Mutating a nanobody against an Lrp family regulator

The nanobody covered a mixed patch of helix, strand and loop on its target, a DNA-binding Lrp family transcriptional regulator. This surface took in the target's N-terminus and set acidic side chains beside aliphatic and aromatic ones. All structures and binding effects described here were computed, and none was measured.

Target sequence: MKPIFVQLQCEPGKTYDVADAIYKTELVSELYSTSGEYDLLLKVYLPQEEDIGKFINQNIVNIPGIVRSLTTLTFTAF

Starting nanobody: QLQLVESGGGLVQAGGSLRLSCTASGRTYSMGWFRQGPGKEREFVASIAGTAGSTYYADSVKGRFTISRDNAKNTLYLQMNSLKSEDTAVYYCAKLRPPGEDFDDDPVGYADVWGKGTRVTVSS

Here is the predicted structure of the unmutated complex.
């Protein structure tokens, strides 16, 4: 499996609530709080044939407290 | 603690179909089916994750088996079609940790809770 990375910007004061909700889905391999424009970084392993946009909309973006998301696909691990 | 109970195993002719069920005592998000044939190690069959049901299959069952679930009933299903004698095994339901980089190499290592299994025998 290859990873995708998702960065989330959260509403002020909501980052830990969002992180807890994501953790409880058991979909995310690694979850970090981050500095800068985004508040959370997610590492998710999906089958190559998975519809990534559908996955994100159904499992991640619908969590209360998320302002925006940025999904980064990966192609080659060095 | 989470408990998993499989059912639906039995004797079936080659080419036949069978549906397995696994009832969980609480909500789970990542689940899978594994099997252990005579004299073999336990091997991955299929997994389902997330509320929308992202699925992944072993190559040996792809196109023949379908994993699904009913979240309202906390029940996981495995529809097995076009059964072969090689599918004879004890089938186990398991709760899984989120997939990681090495999942394809050791999917058994991702199972946190196991059911007790249900036997499937495919006669030729």

Residues are numbered sequentially along each chain, without an antibody scheme. At the start, binder Tyr29, Ser30, Lys95 and Pro98 gathered around target Glu26, while binder Tyr56, Pro99, Phe103 and Asp104 met target Met1. Each trial was built on and compared with the best design so far, called the reference.

With A52S and G100D, the binder's predicted hold on the target loosened. Binder Ala52 had rested against target Gln58, and Gly100 had grazed target Tyr45. Both mutations added polarity, but the variant could not be placed reliably, and neither could be blamed alone. The starting design remained the reference.

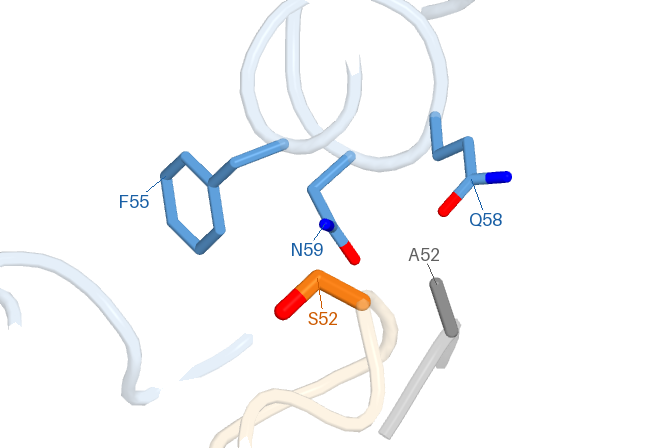
A52S is overlaid on the reference pose near target Phe55, Gln58 and Asn59, with the old side chain gray, the new one orange and target residues blue. Each close-up shows one of several predicted models, with close polar atoms joined by dashes; only those that persist from model to model count as bonds in the text.

K95N and D104Y were predicted to weaken binding. Binder Lys95 had formed a salt bridge with target Glu26, and Asp104 a hydrogen bond to the backbone of target Met1. Neutral asparagine cannot keep a salt bridge, a plausible cost, although no dependable structure emerged to confirm it.

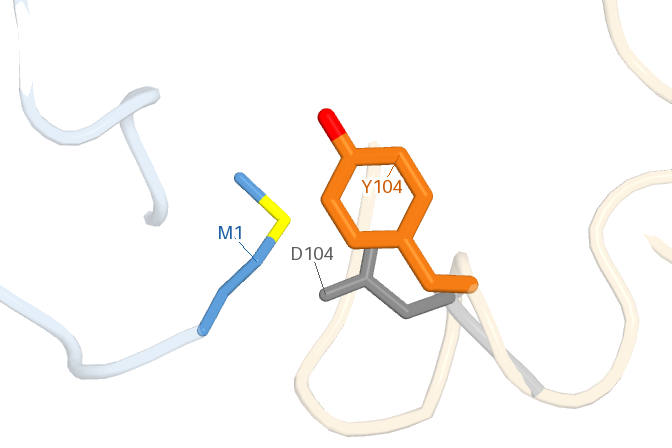
D104Y is shown beside target Met1.

Carrying P99T, the binder was expected to attach less firmly. Its Pro99 had lain against target Met1. The new contacts were uncertain, but a polar, branched threonine may have suited this nonpolar contact poorly.

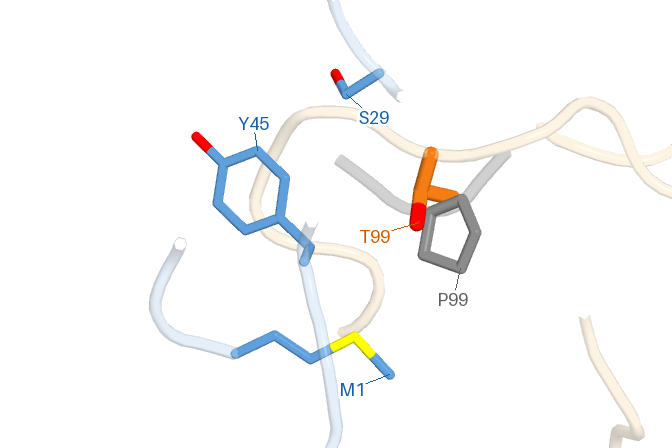
P99T is overlaid on the reference pose near target Met1, Ser29 and Tyr45.

With E101W and D104F, the modelled grip slackened. Binder Glu101 had leaned on target Tyr45, and Asp104 had bonded to the backbone of target Met1. Two aromatic rings offered more nonpolar surface, yet gave no trustworthy arrangement from which to separate their effects.

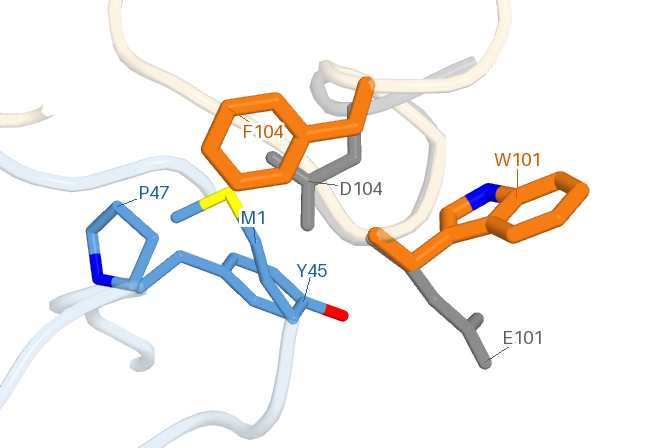
E101W and D104F are shown with target Met1, Tyr45 and Pro47.

G50E and E101I reduced predicted binding. Binder Gly50 had only brushed target Leu27, while Glu101 had met target Tyr45. A charge beside leucine might have been unwelcome, but the variant's placement was too uncertain to tell.

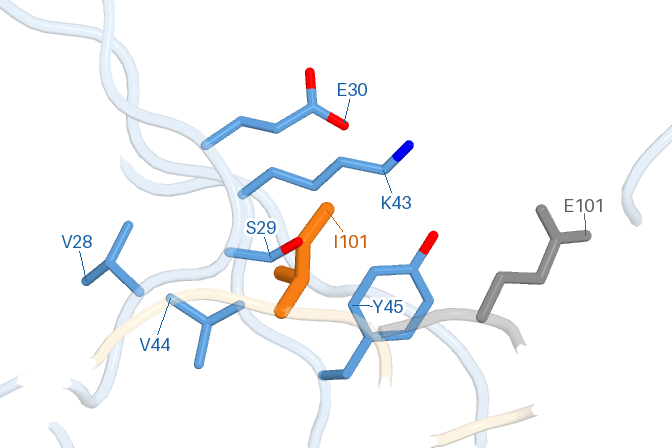
E101I is overlaid on the reference pose near target Ser29, Lys43 and Tyr45.

Carrying G50Y and T55W, the binder was expected to attach about as firmly as before, and the reference stayed. Its Tyr50 made no lasting contact where glycine had brushed target Leu27. Its Trp55 skimmed target Pro47 and Glu50, much as threonine had skimmed Glu50. The added bulk apparently found little to engage.

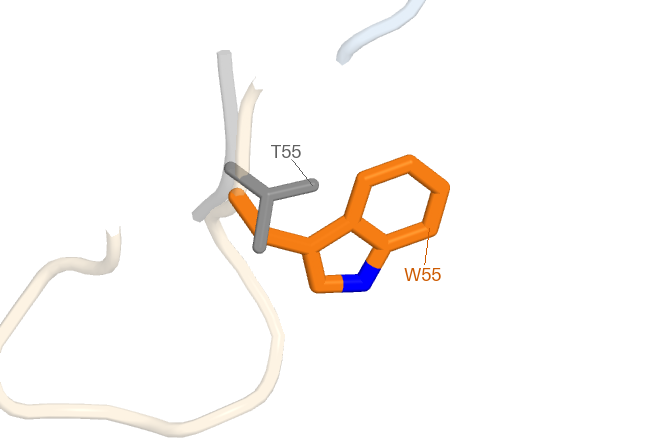
T55W is shown with no target residue close enough to draw.

With T51Y and K95N, the computed hold loosened. Binder Thr51 had lacked a stable partner, whereas Lys95 had paired with target Glu26. Losing that charge was again a reasonable suspect, though the complex was poorly defined and tyrosine may have contributed.

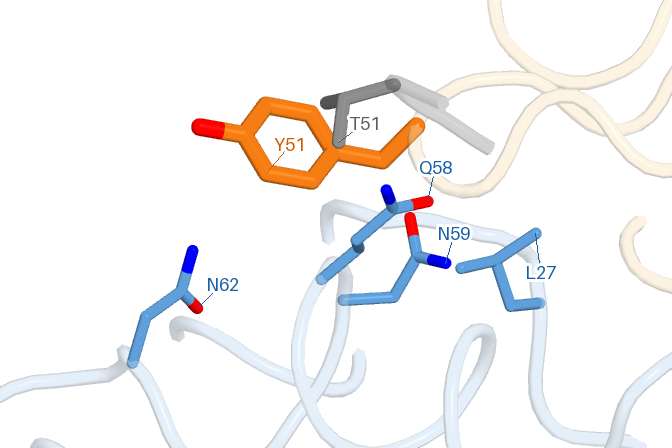
T51Y is overlaid on the reference pose near target Leu27, Gln58 and Asn59.

P98V weakened predicted binding. Binder Pro98 had pressed against target Glu26, and valine's contacts could not be established. Proline restricts the backbone, so its ring may have held the loop in a useful shape.

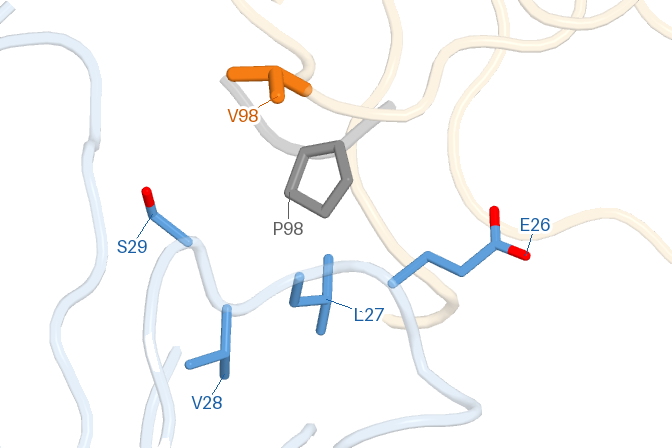
P98V is overlaid on the reference pose near target Glu26, Leu27 and Val28.

Carrying S54L, the binder was predicted to attach far more firmly, and this variant became the reference. Its Ser54 had scarcely reached target Glu50 and Phe55, but leucine settled against target Leu27 and Phe55, probably burying nonpolar surface that serine had left uncovered. Binder Thr28 and the Tyr29 backbone also gained hydrogen bonds to target Glu26, and Thr51 met target Thr25, although Pro99 eased away from target Met1.

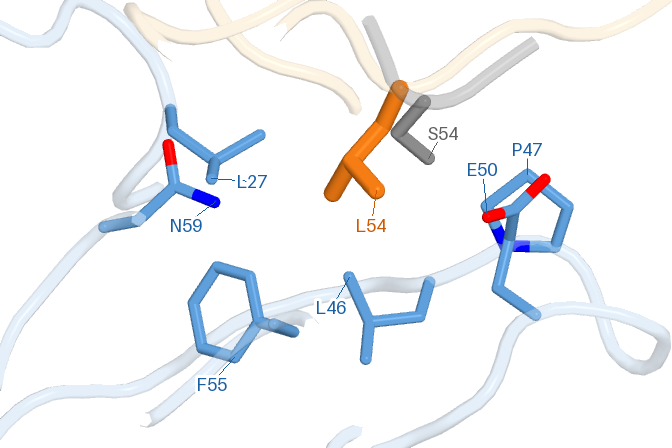
S54L is shown with target Leu27, Glu50 and Phe55.

With K95N and P98H, the predicted hold loosened greatly. Binder Asn95 lost the salt bridge to target Glu26, and His98 touched target Glu26 and Ser29 where proline had covered Glu26, Leu27 and Val28. Hydrogen bonds from binder Thr28 and Ser30 to that glutamate also vanished, suggesting that the pair disturbed the whole cluster.

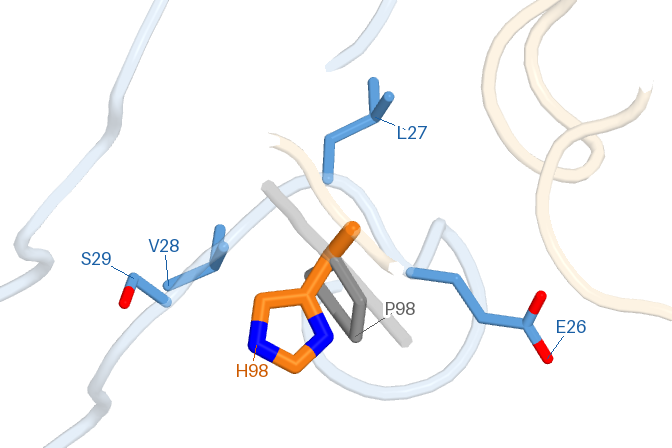
P98H is shown with target Glu26, Leu27, Val28 and Ser29.

A52G was computed to weaken binding. Binder Ala52 had touched target Gln58 and bonded through its backbone to target Asn59, whereas glycine made only a backbone hydrogen bond to Gln58. Binder Thr28 and Tyr29 also lost their bonds to target Glu26, perhaps because a more flexible loop let the binder shift.

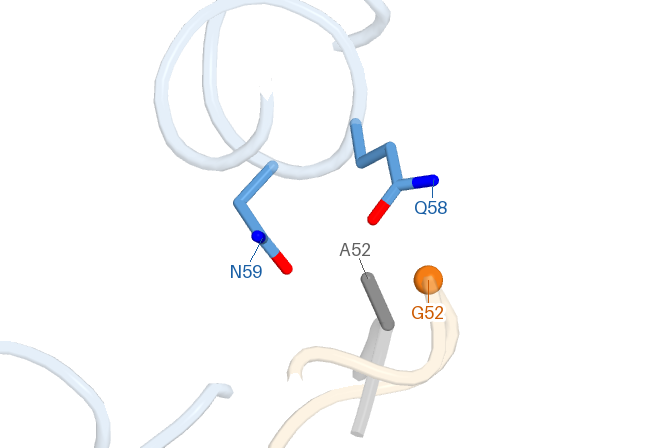
A52G is shown with target Gln58 and Asn59.

Carrying Y56M, the binder was expected to attach with similar firmness, so the mutation was not kept. Methionine lay against target Met1 and Pro47 just as tyrosine had, suggesting that this contact did not require an aromatic ring.

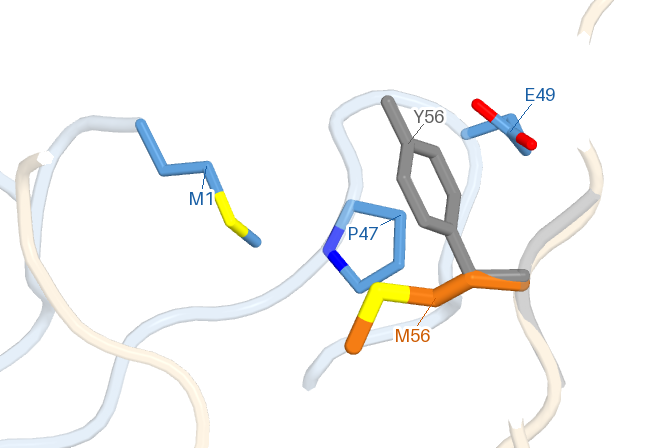
Y56M is shown with target Met1, Pro47 and Glu49.

With G100T, the modelled hold weakened. Threonine rested on target Tyr45, which glycine had only grazed. Despite some new contacts with target Met1, binder Glu101 lost its backbone hydrogen bond to that residue, and Pro98 withdrew from target Glu26 and Leu27. Accommodating a side chain seemingly cost the neighbours more than it returned.

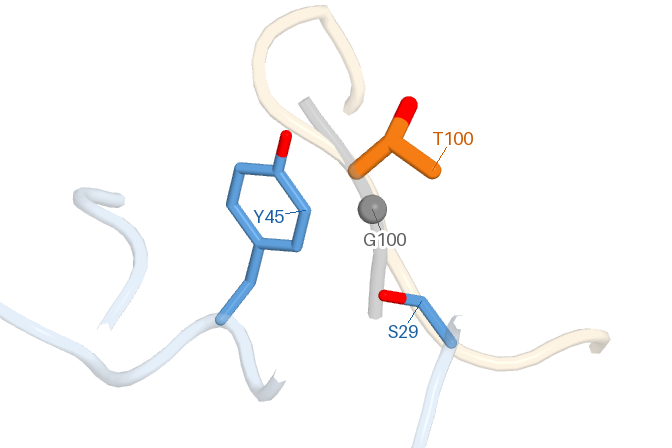
G100T is shown with target Ser29 and Tyr45.

T28I and G100N lowered predicted binding. Binder Asn100 turned glycine's faint contacts into hydrogen bonds with target Ser29 and Tyr45. However, Ile28 could not keep threonine's hydrogen bond to target Glu26, and the salt bridge from binder Lys95 disappeared too. Those losses may have outweighed the new bonds.

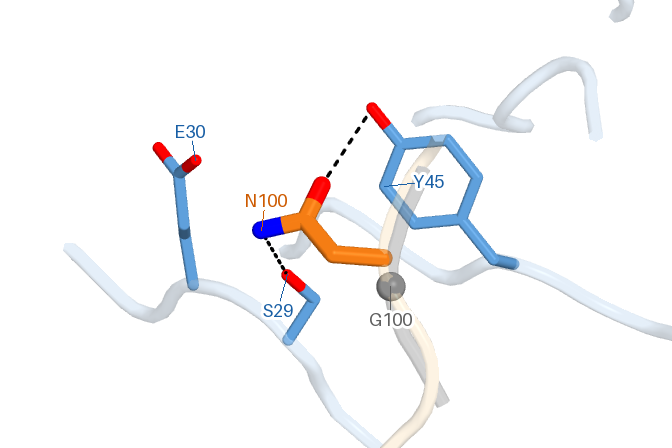
G100N is shown with target Ser29, Glu30 and Tyr45.

Carrying S30K and F103M, the binder was predicted to attach far less firmly. Its Ser30 backbone had bonded to target Glu26, and its Phe103 had lain against target Met1. Lysine near glutamate can look attractive, but no reliable complex emerged, leaving the cause of the drop unresolved.

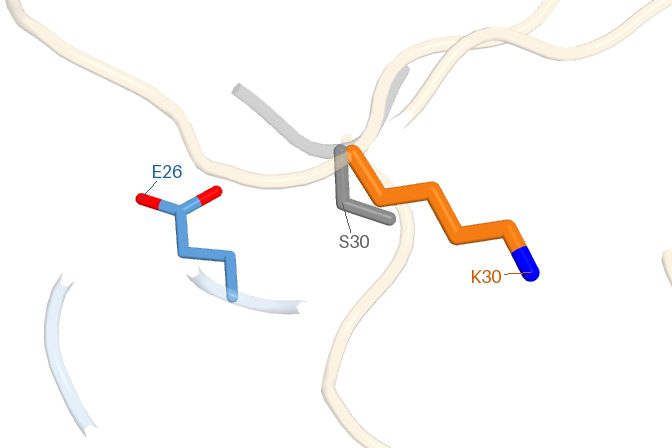
S30K is overlaid on the reference pose beside target Glu26.

With P99L and D104L, the predicted hold tightened, and both joined S54L in the reference. Binder Pro99 had made only glancing contacts, whereas Leu99 reached target Pro47. Leu104 met target Met1 as aspartate had, now without a charge. Binder Thr51 gained a backbone hydrogen bond with target Thr25, while Thr28 lost its bond to target Glu26. Leucine plausibly suited both nonpolar partners, but neither mutation was tested alone.

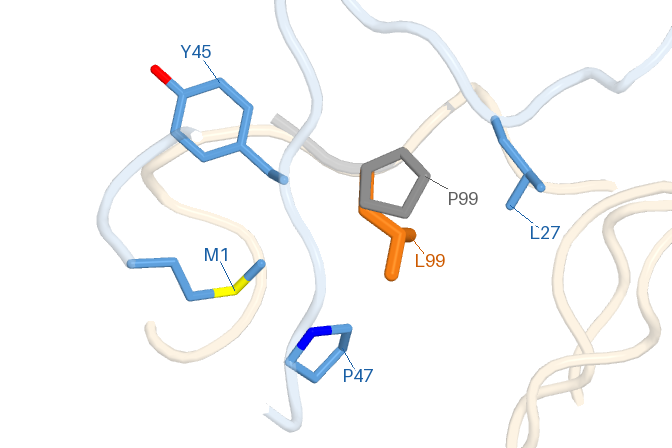
P99L is shown with target Met1, Leu27, Tyr45 and Pro47.

A52P had little effect on predicted binding and was not retained. Proline rested on target Gln58, which alanine by now only brushed, but binder Thr51 lost its backbone bond with target Thr25. Gains and losses appeared to cancel.

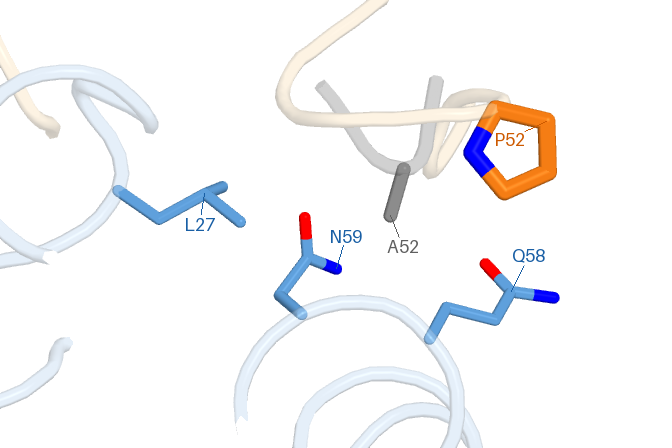
A52P is shown with target Leu27, Gln58 and Asn59.

Carrying A49I, the binder was expected to attach more firmly and became the reference. Isoleucine only skimmed target Glu26 and Leu27, where alanine had skimmed Leu27, so the benefit was probably indirect. Binder Ala52 now met target Leu27, Leu54 traded target Asp51 for Phe55, and Ser30 moved a hydrogen bond from the backbone of target Glu26 to its side chain.

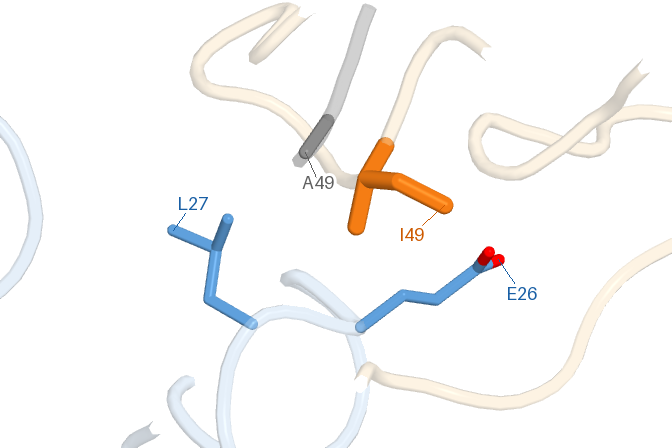
A49I is shown with target Glu26 and Leu27.

With T51N, the computed hold loosened. Like threonine, asparagine lay against target Thr25 and shared a backbone hydrogen bond with it, so the contacts did not explain the decline.

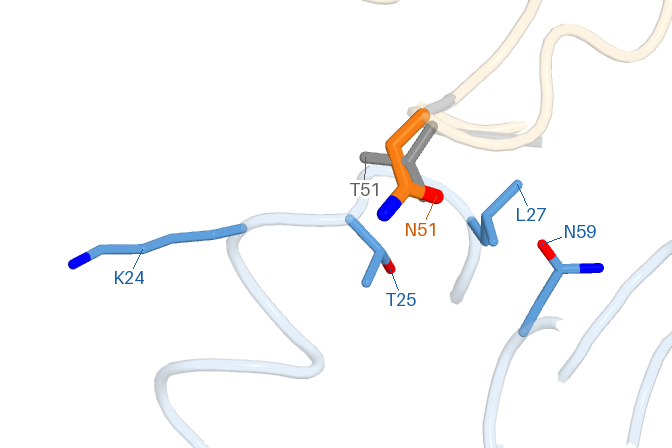
T51N is shown with target Lys24, Thr25, Leu27 and Asn59.

The best design carried A49I, S54L, P99L and D104L. It was predicted to bind far better than the start, with moderate confidence in its modelled interface.

Final nanobody: QLQLVESGGGLVQAGGSLRLSCTASGRTYSMGWFRQGPGKEREFVASIIGTAGLTYYADSVKGRFTISRDNAKNTLYLQMNSLKSEDTAVYYCAKLRPLGEDFLDDPVGYADVWGKGTRVTVSS

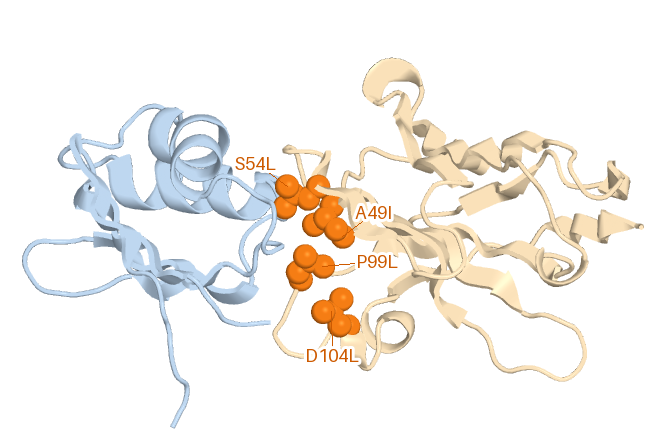
The final complex is shown with the target pale blue, the binder pale orange and the side chains that differ from the start as orange spheres.

The predictions favored a binder that surrounded target Glu26 with Tyr29, a hydrogen-bonding Ser30, a positive Lys95 and a rigid Pro98, while its Thr51 lay along target Thr25. Nearby, they favored aliphatic side chains, most clearly binder Leu54 against target Phe55, along with Ile49 near target Leu27 and the Leu99 and Leu104 pair near target Pro47 and Met1. Binder Glu101 linked target Met1 and Tyr45. Binder position 52 accepted alanine or proline, and position 56 tyrosine or methionine.

On the binder, the predictions argued against glycine at 52, asparagine at 51, threonine at 99 and the replacements tried for Pro98 and Gly100. Removing the charge of Lys95 also fared poorly, though it was only tried alongside other mutations. Overall, they favored covering the target's nonpolar side chains while keeping the salt bridge and packing around its Glu26 intact.